An aspartate juts from a loop beside an alanine-rich helix, giving a negative edge to this site on bacterial 2-hydroxychromene-2-carboxylate isomerase.

The target sequence: MVKLEYFYSAHSAYAYLGSSCFMAIAAAANCKIIHKPMDLRRVVAATGPGPTNGMTPGRRAYFSGREIARWAEMRDAPVMDGIPNHHDNDIALSNCMLIAGILQGFNVDQLAHHLLQAHWRDDADLADAATLDRLGKEAGYVSEPLLRAATTQDVRAVYEQNTEEAIERSVFGSPTYFVDGDMFYGQDHLEMVERAIVQPFNGKWP

The starting minibinder, 69 residues long: MKEELKNNFSALLNFVADQLRKYPKARERFKSQVESYMEQAAATDDEAELEAAFEGLKEIYREIKELLR

Modelled complex:
């Protein structure tokens, strides 16, 4: 079975925009998604600027405004106007909530999608534990144990490990998909991801 | 296994439903079949019956991709 790895952060615009399409691709192929929530700021800092980081006002308006709007329309992924008000808050608790779910043996596809959507559609503050508790319950999880586990050293160690792995494997940003080790950066490559699951591209990454 | 199957069915159904909402020609062709699989999956606690509905939905997913190509 194809190894399908997913490096992302729970507040990523483009992870949200691709989330439903990606999960449909994985479901149709009977592939389990190996979620690797990561510290996006550290990854971007280590591997160089992505499309949105370090931008001039014009590039920011294009990549963080116009492109988000067009992809939201293309993907039928509702977004709020503008950037969520809490977008710059510390995302560690949310990413660690996902890792806690993974370590407890849960499938976190729905939790990941719900967090991404709540942030970009509903302006949810993903740094707020009460908000995360509500969102986890809405997604069908018993969220208090996950949030408690999310603050443990075991979960934080996995978060650090995912972040270091992303840097070591040259992940540029979120979302990044690996199909049997071949890397696809950005939700706009999901058609290639879908192909790669059934017919690998020639050559190897790196 | 049954939990993963339910997750996969739900993810695929949500995507297929979005395609039918967005594209009238896909809706016209597949709406009744999708509704039938949704009702079949909702009516059963049997993993084999859920798997059969899921296999049908995967075929519709593939056909939608070809139709909208």

All structures here are predicted, and every binding outcome is computed from their interfaces, not measured.

The binder's first helix runs across target Met23, Ala24 and Ala27 toward that aspartate, Asp76. Its third helix meets target Ala28 and Glu194. Each variant is made from the current lead, initially the starting design.

What happens with arginine in place of Asn14, serine in place of Asp18 and arginine in place of Lys58? Computed binding goes up sharply, and this variant becomes the lead. Asn14 had no steady partner, whereas Arg14 hydrogen-bonds to target Gln110 and rests against His113. Ser18 replaces a like-charge encounter with a hydrogen bond to target Asp76, plausibly relieving repulsion. Position 58 moves its hydrogen bond from target Asn30 to the Ala28 backbone. Credit cannot be divided among the three.

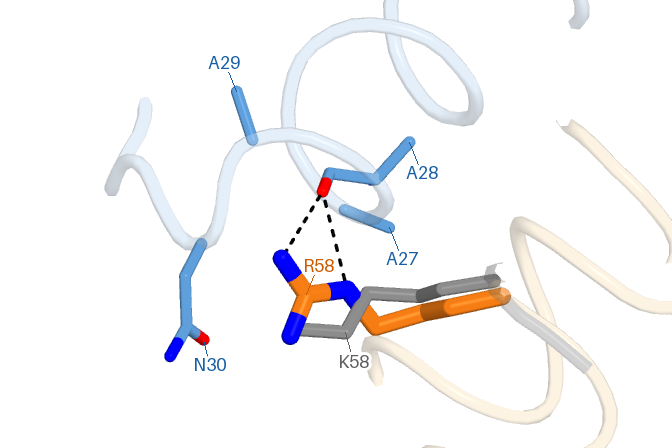
Arginine (orange) in place of Lys58 (gray), near target Ala28 and Asn30 (blue). The close-ups each come from a single predicted structure, whose polar contacts are dashed; the discussion ignores those that don't recur across predictions.

How about methionine in place of Glu4, proline in place of Leu12 and arginine in place of Lys65? The modelled interaction gets much weaker, with no reliable placement of the binder. Leu12 had covered target Ala24 and Ala28. Proline may remove that cover and distort the first helix, though its effect is not isolated.

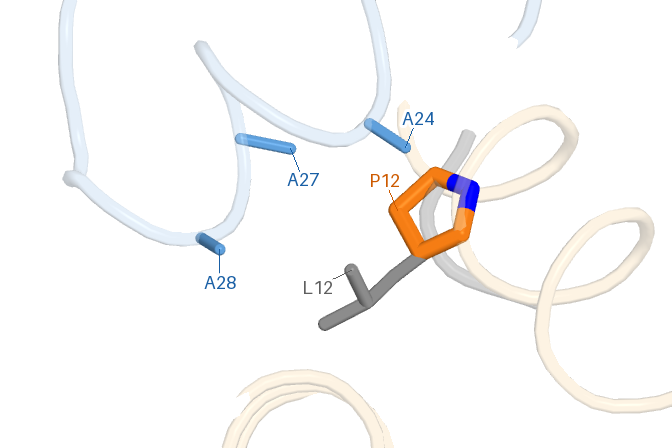
Proline in place of Leu12, near target Ala24, Ala27 and Ala28.

What does tryptophan in place of Tyr61 do? It sends computed binding far down. Tyr61 lay against target Ala28 and hydrogen-bonded to Glu194, which the bulkier ring, lacking a hydroxyl, only grazes. Binder Asn8 gains a bond to target Asn30, but Leu12 leaves target Ala24 and Ser18 loses its hydrogen bond, suggesting a wider disturbance.

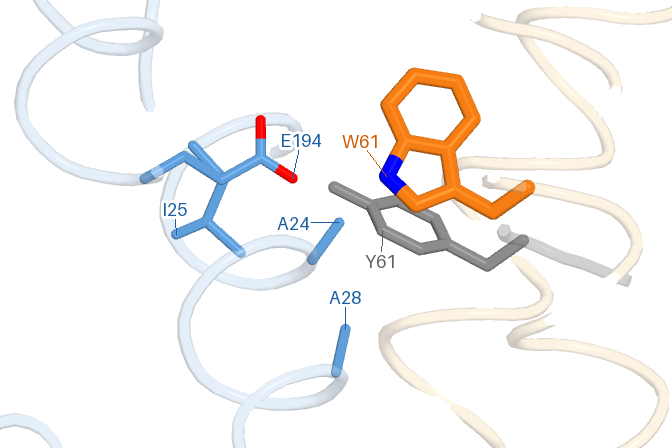
Tryptophan in place of Tyr61, near target Ala28 and Glu194.

What follows from lysine in place of Phe15, tyrosine in place of Ser18 and alanine in place of Lys22? A far weaker modelled interaction results, and the docking is uncertain. Lysine may put charge where Phe15 covered nonpolar target Cys21 and Ala24, and tyrosine may crowd target Asp76. Alanine cannot keep Lys22's hydrogen bond to the target's Met74 backbone.

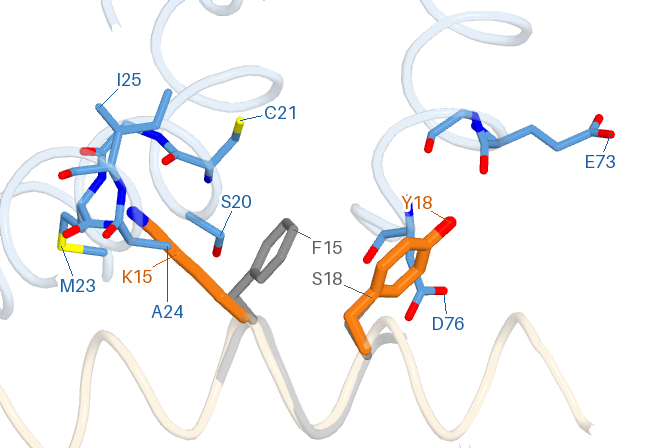
Tyrosine in place of Ser18 and lysine in place of Phe15, overlaid on the lead's pose near target Cys21, Ala24 and Asp76.

And leucine in place of Asn7, glutamate in place of Leu12 and serine in place of Arg14? Computed binding drops steeply, and no trustworthy arrangement emerges. Asn7 had hydrogen-bonded to target Asp109 and Gln110, and Arg14 also to the latter. Losing those bonds could matter, as could setting a charge against the target's alanines.

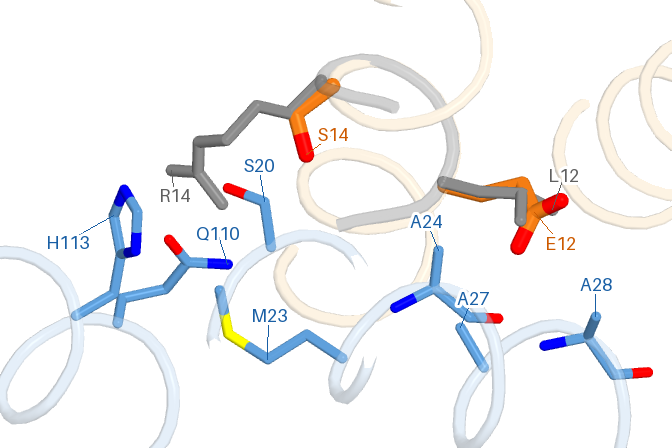
Serine in place of Arg14 and glutamate in place of Leu12, overlaid on the lead's pose near target Ala24, Gln110 and His113.

What comes of phenylalanine in place of Arg62? The modelled interaction gets stronger, and the mutation is kept. The arginine had no lasting contact, but the ring settles on target Ala28, while binder Leu12 adds contact with target Ala27. Fuller nonpolar cover of these methyl groups probably explains the gain.

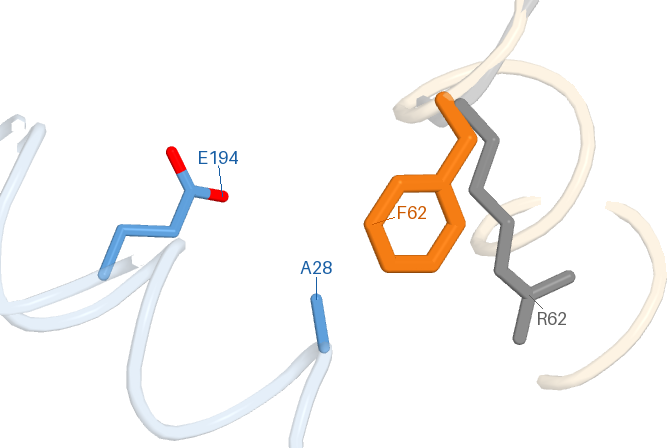
Phenylalanine in place of Arg62, near target Ala28 and Glu194.

How does histidine in place of Ser18 fare? Computed binding goes down. Histidine still touches target Asp76 but loses the hydrogen bond, so a small hydroxyl seems better suited here.

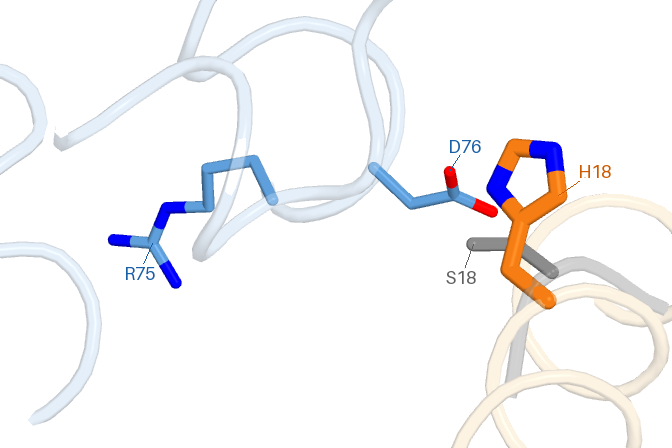
Histidine in place of Ser18, near target Arg75 and Asp76.

What about tyrosine in place of Leu12, threonine in place of Lys22 and glutamine in place of Lys65? The modelled interaction weakens greatly, leaving the binder's position unresolved. Tyrosine may be too large for leucine's seat on the three target alanines. Threonine may fall short of the target's Met74 backbone, and neutral glutamine cannot keep the salt bridge to target Glu194.

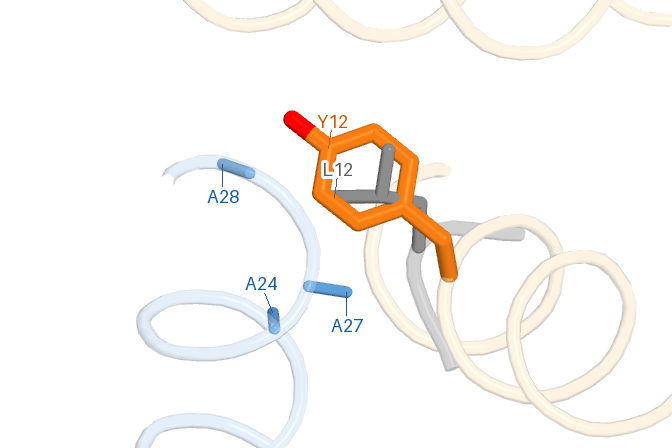
Tyrosine in place of Leu12, overlaid on the lead's pose near target Ala24, Ala27 and Ala28.

What is the effect of aspartate in place of Glu4, asparagine in place of Phe54 and glycine in place of Lys65? Computed binding falls a long way. Position 4's hydrogen bond to target Asn107 fades to a light touch, position 54 stops brushing target Ala27, and the salt bridge to target Glu194 disappears. The binder shifts, and its Asn7 loses target Asp109 and Gln110. The shorter side chains may together leave too few anchors.

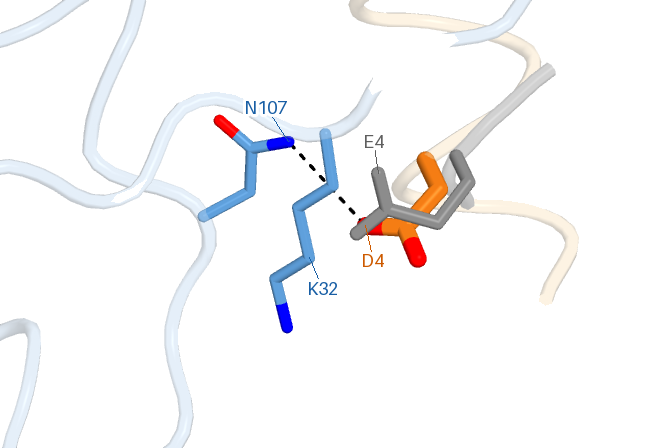
Aspartate in place of Glu4, near target Lys32 and Asn107.

Where do tryptophan in place of Glu4, valine in place of Asn8 and leucine in place of Phe62 take the design? Its modelled interaction becomes much weaker. Trp4 trades target Asn107 for Asn30, Cys31 and Lys32, and Val8 stays on target Ala27. However, Leu62 loses target Ala28, Asn7 its packing against target Asp109, and Arg14 a hydrogen bond to target Ser20. The new contacts apparently do not compensate.

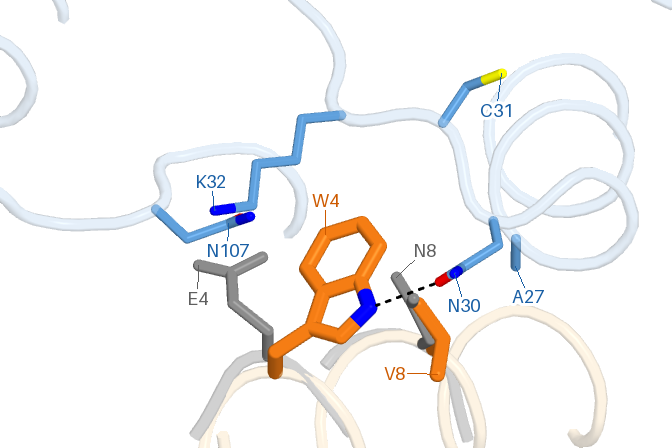
Tryptophan in place of Glu4 and valine in place of Asn8, near target Ala27, Asn30 and Lys32.

What does glutamine in place of Glu4 bring? Computed binding stays about level, and the lead keeps glutamate. The amide preserves the hydrogen bond to target Asn107, suggesting that charge is dispensable here. Binder Leu12 loses contact with target Ala27 and Ala28 at no evident cost.

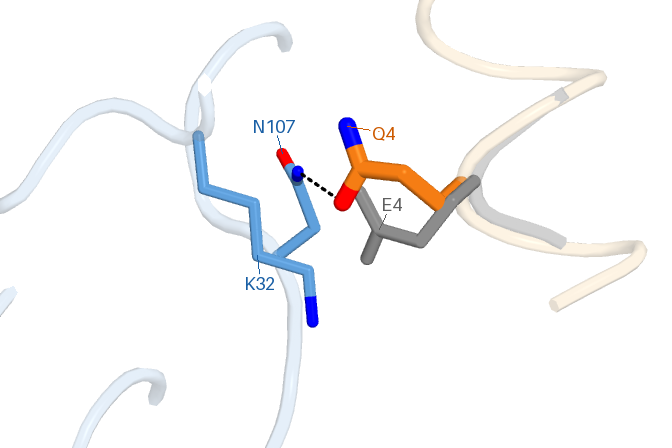
Glutamine in place of Glu4, near target Lys32 and Asn107.

And arginine in place of Lys65, on its own? The modelled interaction gets weaker. The salt bridge to target Glu194 survives, so the local contact does not explain the result. Elsewhere, hydrogen bonds vanish from Asn7 to target Gln110 and from Arg14 to target Ser20.

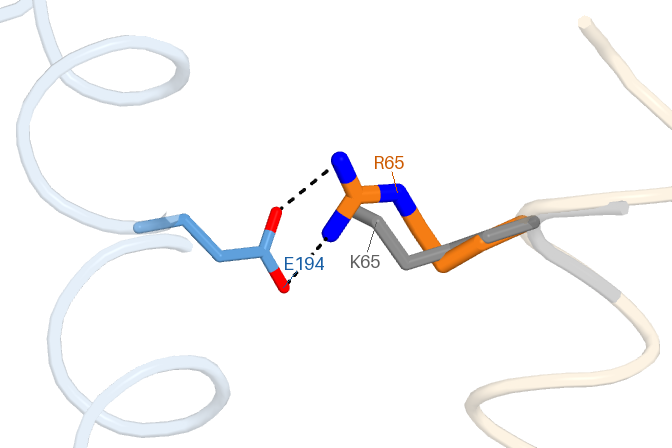
Arginine in place of Lys65, near target Glu194.

How does alanine in place of Ser10 compare? There is little change in computed binding, and serine stays. Either side chain only skims target Gln110. Arg14's bond to target Ser20 is lost here too, so it probably contributes little.

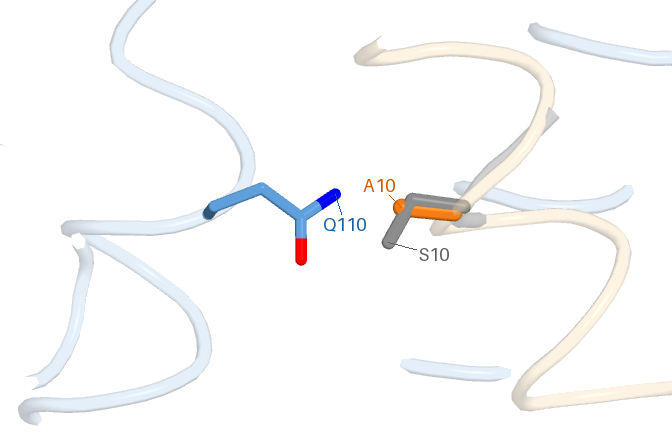
Alanine in place of Ser10, near target Gln110.

What happens with tryptophan in place of Phe15, methionine in place of Lys22 and tyrosine in place of Phe54? Computed binding goes up, and all three mutations join the lead. Trp15 keeps a ring on target Cys21 and Ala24, Met22 trades the bond to target Met74 for packing against Asp76, and Tyr54's added hydroxyl bonds to the target's Ala27 backbone. Binder Tyr61 gains contact with target Ala24, while the bonds to target Asn107 and Ser20 lapse. A closer fit along the alanine-rich helix may help, but no mutation is tested alone.

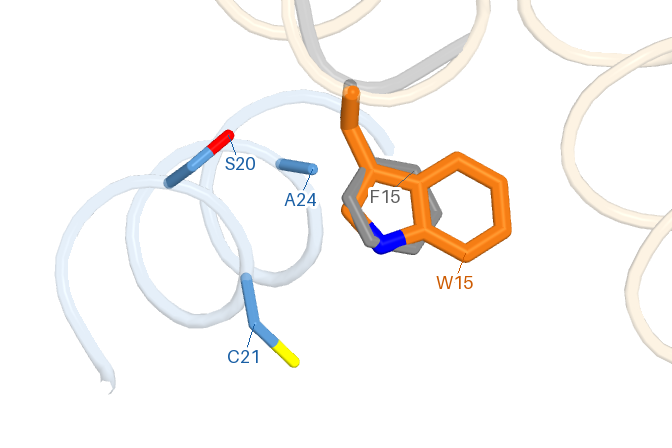
Tryptophan in place of Phe15, near target Ser20, Cys21 and Ala24.

What comes of tyrosine in place of Arg58? The modelled interaction gets far weaker, with no dependable pose. Arg58 had lain against target Ala28 and hydrogen-bonded to its backbone, a combination that a rigid ring probably cannot reproduce.

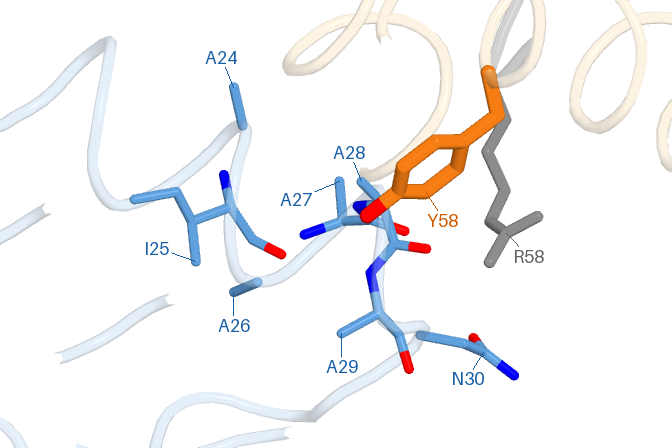
Tyrosine in place of Arg58, overlaid on the lead's pose near target Ala27, Ala28 and Asn30.

The best design overall carries Arg14, Trp15, Ser18, Met22, Tyr54, Arg58 and Phe62. Its interface is confidently predicted, and its computed binding is far above that of the start.

Its sequence: MKEELKNNFSALLRWVASQLRMYPKARERFKSQVESYMEQAAATDDEAELEAAYEGLREIYFEIKELLR

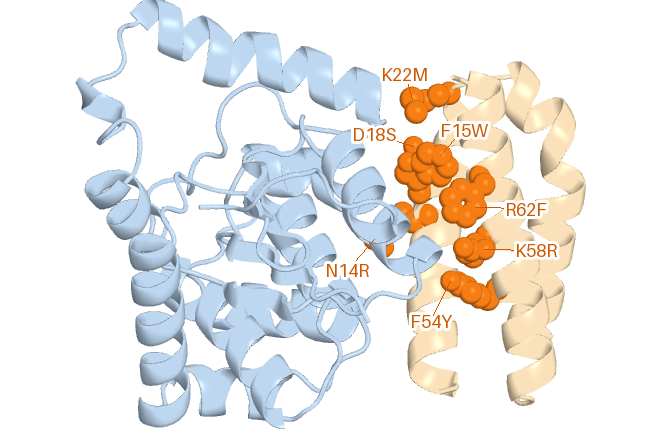
The final complex, with the target pale blue, the binder pale orange and side chains that differ from the start as orange spheres.

Against this target, the predictions favor nonpolar cover of the alanine-rich helix by binder Leu12, an aromatic ring at 15, Tyr61 and Phe62, with Tyr54 and Arg58 hydrogen-bonding to its backbone. Around that patch they favor matched polar partners: Asn7 and Arg14 for target Asp109 and Gln110, small Ser18 and positive Arg21 for target Asp76, and Lys65 with the Tyr61 hydroxyl for target Glu194. Binder positions 4 and 10 tolerate conservative changes.

The predictions disfavor histidine at 18, tyrosine at 58, tryptophan at 61 and even arginine at 65. Less certainly, since these came in combination, they argue against proline, charge or a large ring at 12, charge at 15, and an acid at 18 facing the target's aspartate.